Variants of a minibinder designed against low molecular weight phosphotyrosine protein phosphatase

Target phosphatase sequence: MTEAGSKSVLFVCIGNICRSPIAEAVFRKLVTDENVSDNWAIDSSAVSDWNVGRPPDPRAVSCLRNHGISTAHTARQIIREDFATFDYILCMYESNLRDLNRKSNQVKNCIVKIELLGSYDP

Starting minibinder sequence (87 residues): SRRRRELDAQLDKVAHVVAIRSPEAGEYAEKLLAALERNPDVIPPEAYREIRAKLKAGIAVAKTDFKTAKRYLEEAFEIIDTELFLN

This is the structural model for those sequences.
Amino acid sequence: MTEAGSKSVLFVCIGNICRSPIAEAVFRKLVTDENVSDNWAIDSSAVSDWNVGRPPDPRAVSCLRNHGISTAHTARQIIREDFATFDYILCMYESNLRDLNRKSNQVKNCIVKIELLGSYDP
Amino acid sequence: SRRRRELDAQLDKVAHVVAIRSPEAGEYAEKLLAALERNPDVIPPEAYREIRAKLKAGIAVAKTDFKTAKRYLEEAFEIIDTELFLN
Repeated sequence: MTEAGSKSVLFVCIGNICRSPIAEAVFRKLVTDENVSDNWAIDSSAVSDWNVGRPPDPRAVSCLRNHGISTAHTARQIIREDFATFDYILCMYESNLRDLNRKSNQVKNCIVKIELLGSYDP
Repeated sequence: SRRRRELDAQLDKVAHVVAIRSPEAGEYAEKLLAALERNPDVIPPEAYREIRAKLKAGIAVAKTDFKTAKRYLEEAFEIIDTELFLN
């Protein structure tokens, strides 16, 4: 997944108030439950700038809370540095994947792996 | 569900045409609205009214002010995606 000493993943959806904050929070809980949270840098971001500065959708917060998971995320837009600092970017739609790959080509020496969340079909 | 997969495919098409700034974005937004009408049980009525208003606003300016159209279409997309994911 990531380089020596740490691994990193960025979850991306269009607005960063529902799917990606949920994925981030769930993943953070999983790595915490496995006692490996110190090995992971975990964040989420948006393709769009519409919700920047907003907390997650109240229904998403309620859903997470009902499963014992808290979140304190504030919506932010993906930036060029994200492509250079994260090992994985996981997105929700094929069109997002294509757009993110296009943007990553503008970053020199970019080694990030951009994948669809759910592309692993067991 | 089958209904969800149908809507996901339409959402992906709209996201694509918006990302490439296609002049057909309005037409794909109309197809998405029609797909929502064919699947009335998937989206709660309050959310549907907001989605419809935003899709129509985006369609109205899709050929004259793409930046504004893109914003409306992405807002509608986010509401639809959220409803499909949380329901």

The site on the target comprised a loop bearing I14, G15, I17 and C18, the adjoining helical residues R19 and I22, a loop from S48 to N51, a patch around R59, and a largely helical stretch from Y93 to R102. The binder faced it with helices 1 and 4. All structures and outcomes described here were computed, and none was measured experimentally. Each mutant was made from and compared with the best binder so far, termed the template.

The first mutant combined E74K and F85E in helix 4. Binder E74 had hydrogen-bonded to target S48, and F85 had rested against target R19 and I22. Predicted binding strength fell, and the edits were dropped. No reliable pose emerged, so neither the charge reversal nor the loss of the aromatic ring could be singled out.

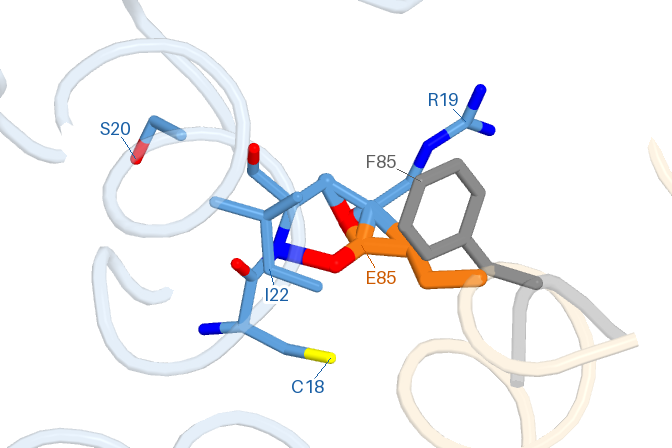
F85E beside target C18, R19, S20 and I22, with the old side chain gray, the new one orange and target residues blue. Throughout, dashed lines are the polar contacts of just the one model drawn; the text counts only contacts that most of the models share.

E75V and L86A changed a helix 4 glutamate that grazed target W50 and a leucine that lay against target C18, R59 and A60. Put simply, the pair was predicted to make the binder stick less tightly, and it was not kept. The mutant could not be placed with confidence. Alanine may have been too short to replace the leucine's packing, although neither edit was tested alone.

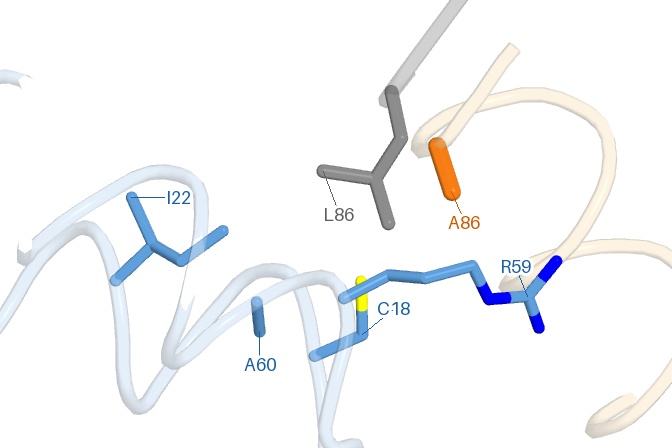
L86A with target C18, I22, R59 and A60.

Binder D8, in helix 1, lightly touched target R19 and Y93, while T82, in helix 4, met target C18. With D8M and T82V swapped in, the binder ended up with about the template's predicted affinity, and the template stayed. Both new residues made the same contacts as the old, suggesting that the threonine hydroxyl was dispensable. Elsewhere, binder E78 gained a hydrogen bond to target N51, and binder F77 lost its packing.

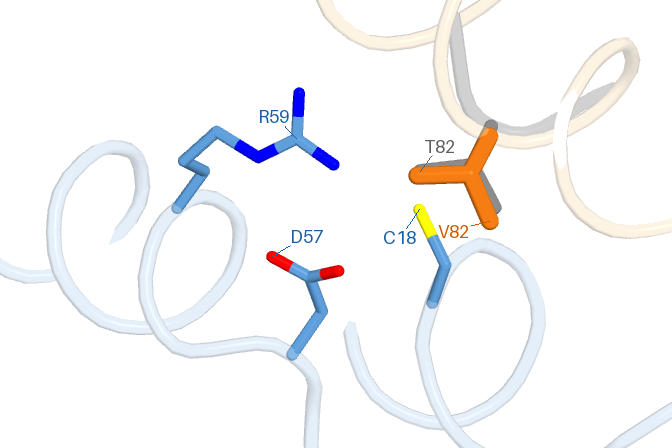
T82V with target C18, D57 and R59.

The next mutant carried D12W and F77I. In helix 1, D12 had contacted target Y93 and hydrogen-bonded to target S95 and the E94 and S95 backbone, despite the nearby charge of E94. In helix 4, F77 had lain against target I14 and Y93. After these edits, the binder was predicted to hold on more loosely than the template, which was retained. No dependable pose was obtained. Lost hydrogen bonds, the bulk of tryptophan or the missing phenyl ring could each have contributed.

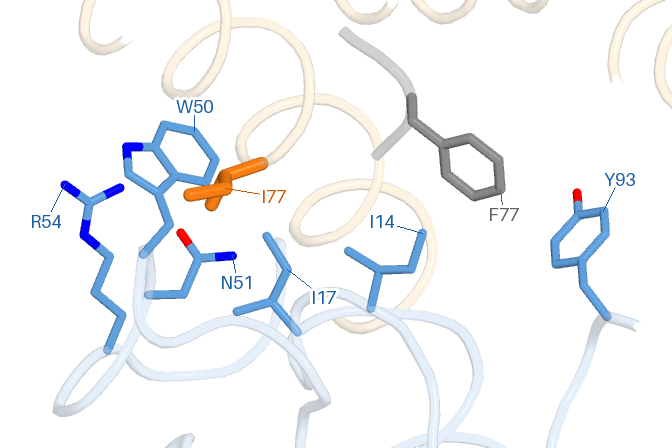
F77I, with the mutant laid onto the template's pose, among target I14, I17, W50, N51, R54 and Y93.

E75Q removed the charge from the helix 4 residue that brushed target W50. In this mutant, predicted recognition of the target was better, and it became the template. Q75 now packed against W50, and binder E78 gained hydrogen bonds to target W50 and N51, although binder D12 lost contact with target Y93 and the S95 backbone. A neutral amide is easier to withdraw from water than a carboxylate, which probably suited a position beside the indole ring.

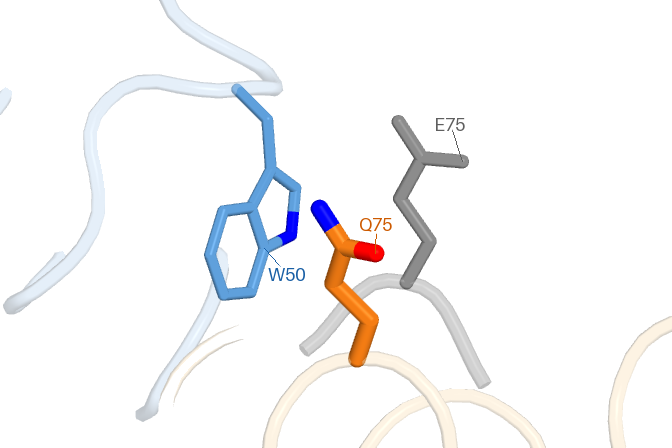
E75Q with target W50.

E78V replaced the helix 4 glutamate that touched target I14 and hydrogen-bonded to W50 and N51. Computed binding strength persisted at about the same level, and the edit was not adopted. Valine nestled against target I14, G15, I17 and W50, while binder D8 gained a salt bridge to target R19 and a hydrogen bond to Y93. The new contacts apparently offset the lost hydrogen bonds.

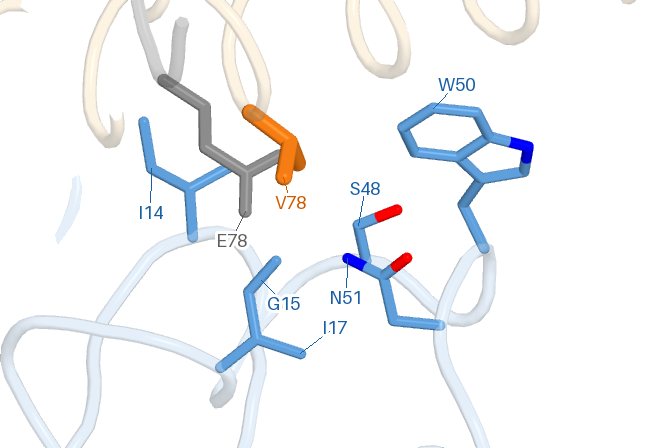
E78V with target I14, G15, I17, S48, W50 and N51.

E74F altered a helix 4 glutamate that, in this template, hydrogen-bonded to target S95 and sat near the like charge of target D99. The edit was predicted to make the binder stick far less tightly and was discarded. With no trustworthy pose, the cause remained uncertain, but a large ring unable to form that hydrogen bond may have suited these polar surroundings poorly.

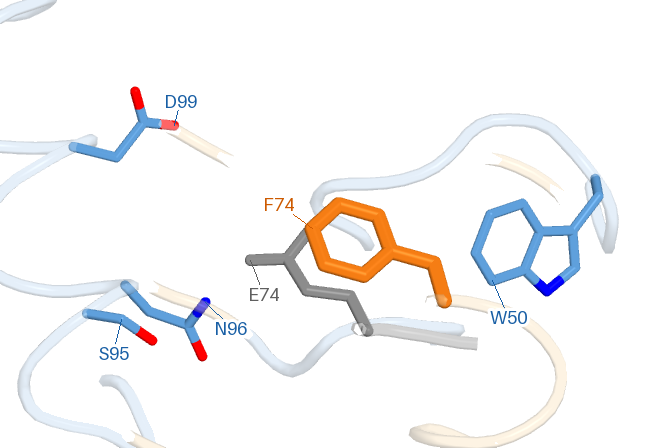
E74F with target W50, S95, N96 and D99.

Binder I20, in helix 1, skimmed target R98, and K70, in helix 4, formed a salt bridge with target D99. Swapping in I20W and K70Y gave a weaker predicted binder, so the template stood. The pose shifted: W20 packed against and hydrogen-bonded to D99, Y70 found no stable partner, and binder E78 lost its hydrogen bonds to target W50 and N51. Either the missing salt bridge or the need to accommodate tryptophan could have been responsible.

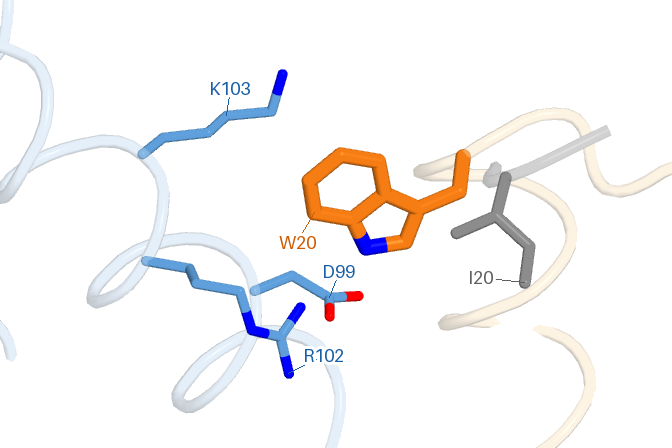
I20W, with the old binder laid onto the new pose, near target D99, R102 and K103.

E78Y put an aromatic ring in place of the glutamate that contacted target I14, W50 and N51. After this edit, the modelled binder held on far more loosely than the template, and the mutant was set aside. Its placement was uncertain. Since valine had been tolerated here, the size of tyrosine was a likelier cause than the loss of charge.

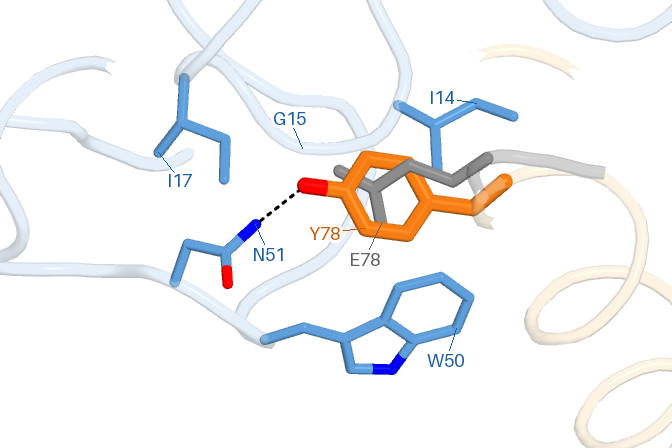
E78Y with target I14, G15, I17, W50 and N51.

R4L changed a helix 1 arginine that had no lasting contact with the target in this template. Predicted recognition was intact but no better, and the edit was not carried forward. Leucine likewise made no consistent contact, suggesting that the position contributed little.

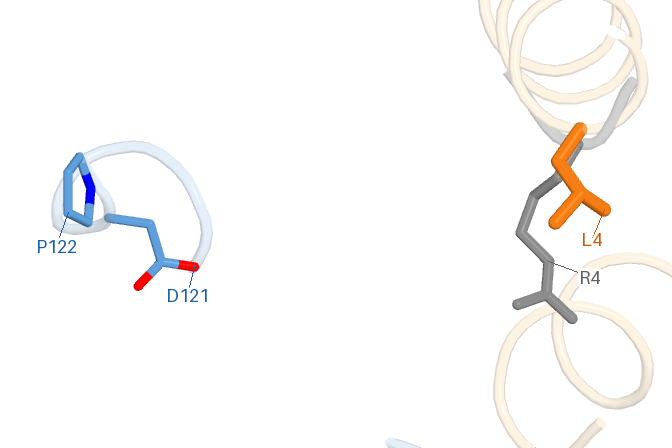
R4L with target D121 and P122.

A15Q and H16D altered neighbours in helix 1, where A15 had scarcely reached target S95 and H16 had packed against and hydrogen-bonded to target E94. For this mutant, predicted binding strength grew greatly, and it became the template. Q15 lay against target I14 and Y93 and hydrogen-bonded to N96, while D16 met target S95 and formed a salt bridge with R98. Binder D8 and D12 also gained contacts with target Y93, though binder E78 lost its hydrogen bonds to target W50 and N51. Longer reach at position 15 and a complementary charge at position 16 plausibly both helped, but this mutant did not separate them.

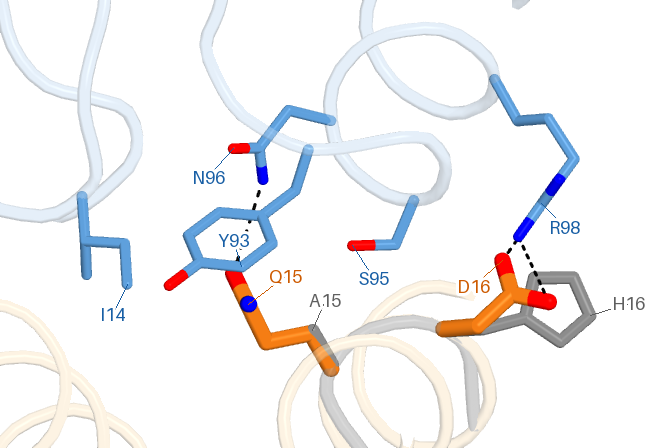
A15Q and H16D, with the old binder laid onto the new pose, beside target I14, Y93, S95, N96 and R98.

Q15W replaced the glutamine that spanned target I14, Y93 and N96. In short, the binder was expected to stick less tightly, and glutamine was kept. Tryptophan packed against target I14, V47 and S95 but reproduced neither the Y93 contact nor the N96 hydrogen bond, and binder E78 lost a hydrogen bond to the target G15 backbone. Added nonpolar surface seemed not to compensate for the more specific fit of the amide.

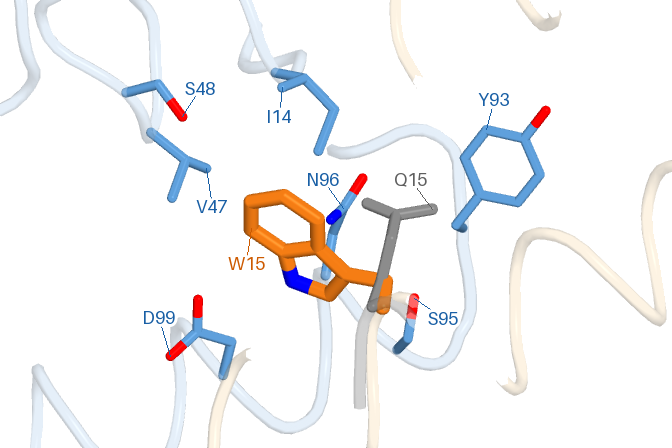
Q15W with target I14, V47, S48, Y93, S95, N96 and D99.

Binder D81, in helix 4, lay against target I14 and Y93, hydrogen-bonded to that tyrosine and formed a salt bridge with target R19. With D81V swapped in, the design ended up a much weaker binder by prediction and was dropped. Valine still touched R19 and Y93 but could make neither polar interaction, which probably accounted for the loss.

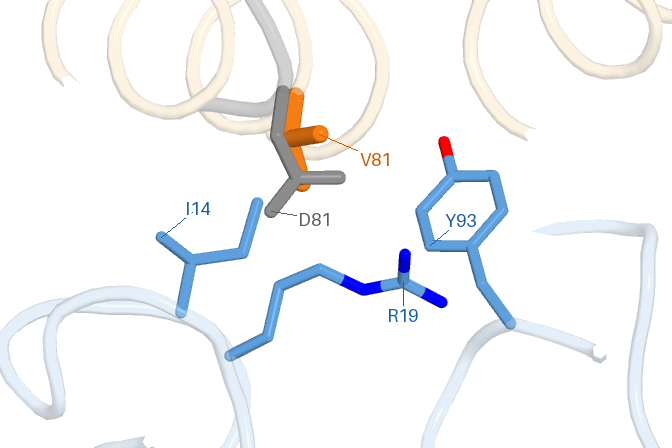
D81V with target I14, R19 and Y93.

D16F removed the helix 1 aspartate that touched target S95 and paired with R98. Afterwards, the binder's computed hold was far looser than that of the template, which remained in place. Phenylalanine merely rested against R98, while binder D12 lost its hydrogen bonds to target S95 and binder L11 came off target Y93. The salt bridge appeared to matter both directly and as support for neighbouring helix 1 contacts.

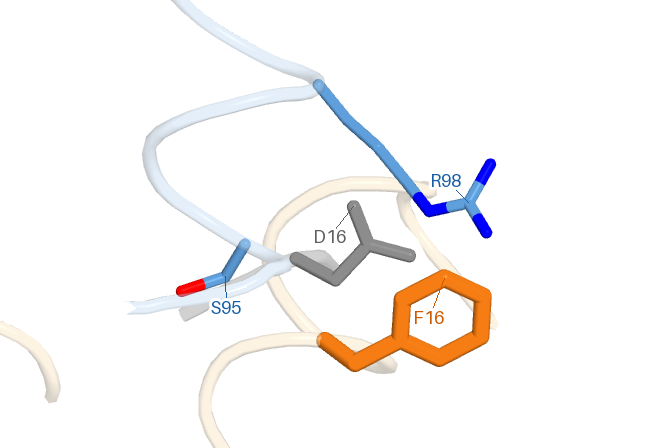
D16F with target S95 and R98.

I20V shortened a helix 1 side chain that now only grazed target R102. Modelled recognition of the target was essentially unchanged, and isoleucine stayed. Valine made the same glancing contact, consistent with a peripheral position where a small trim cost little.

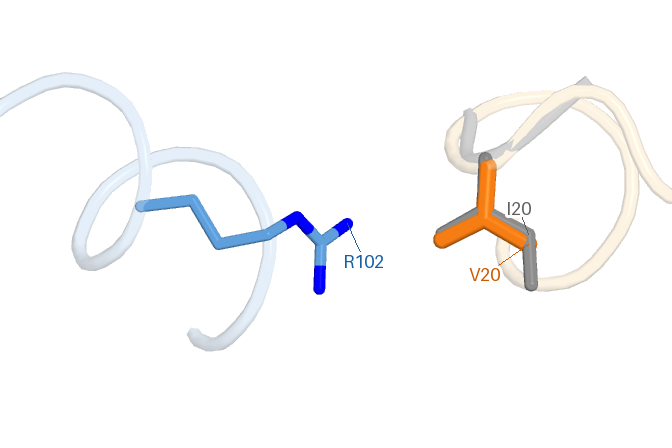
I20V with target R102.

Q15P was paired with S22D. Binder Q15 had engaged target I14, Y93 and N96, whereas S22, in a binder loop, had no regular target partner. Predicted binding strength shrank sharply, and neither edit was kept. Proline hardly reached target S95, D22 made no stable contact, and binder D8 and L11 lost their contacts with target Y93. Proline seemed the likelier cause, since it removed the amide and tends to disrupt helices, but its effect was not isolated.

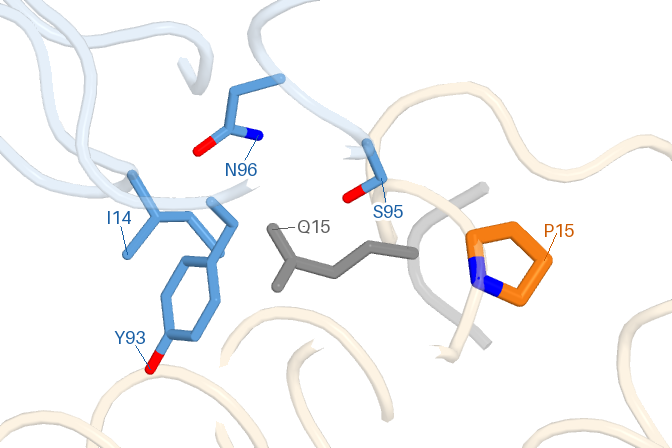
Q15P with target I14, Y93, S95 and N96.

D81Y exchanged the aspartate that paired with target R19, hydrogen-bonded to Y93 and touched I14. The edit made the modelled binder stick far less tightly and was rejected. Tyrosine preserved packing against I14 and Y93 but neither polar bond, and binder D8, L11 and D12 lost contacts with Y93. As with valine, packing alone appeared unable to replace a carboxylate beside the arginine.

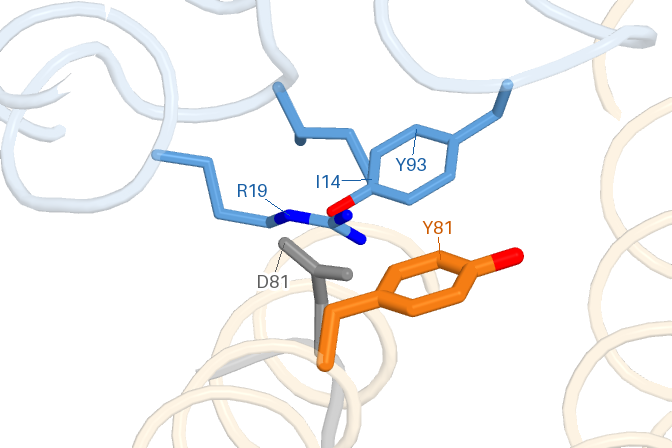
D81Y with target I14, R19 and Y93.

In this template, binder E78 hydrogen-bonded to the backbone of target G15 and lay against I17. Swapping in E78I gave a stronger predicted binder, which became the template. Isoleucine fitted against target I14, G15 and W50, while binder R71 gained packing with target W50 and binder F77 with target I14. A branched aliphatic side chain probably suited this largely nonpolar spot, offering more surface than valine without the bulk of tyrosine, although those two had been tested on an earlier template.

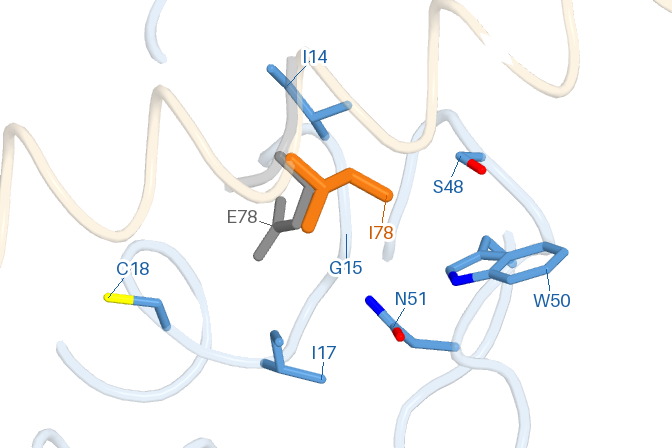
E78I with target I14, G15, I17, C18, S48, W50 and N51.

The best design overall carried A15Q, H16D, E75Q and E78I. It was predicted to bind far better than the starting design, and its interface was modelled with confidence.

Final sequence: SRRRRELDAQLDKVQDVVAIRSPEAGEYAEKLLAALERNPDVIPPEAYREIRAKLKAGIAVAKTDFKTAKRYLEQAFIIIDTELFLN

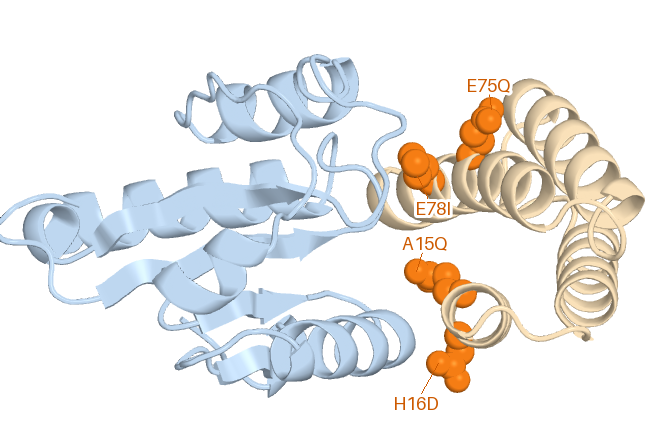
The whole final complex, with the target pale blue, the binder pale orange and the side chains that differ from the start as orange spheres.

Taken together, the predictions favored a binder that set carboxylates against the target's arginines, above all D81 against target R19 and D16 against target R98. In helix 1 they also favored glutamine at position 15, which reached target I14 and Y93 while hydrogen-bonding to N96, with binder D8, L11 and D12 gathered around Y93. In helix 4 they favored uncharged residues against target W50, namely glutamine at position 75 and a medium-sized branched hydrophobe at position 78. Binder F77 covered target I14, and F85 and L86 covered the surface around target C18, though the evidence for keeping these three and D12 came only from paired edits.

The predictions disfavored replacing the aspartates at binder positions 16 and 81 with nonpolar or aromatic residues, and placing aromatic rings at positions 15, 74 or 78. Proline at position 15 and the combination of I20W with K70Y also fared poorly. The edits R4L and I20V, and D8M together with T82V, made little predicted difference.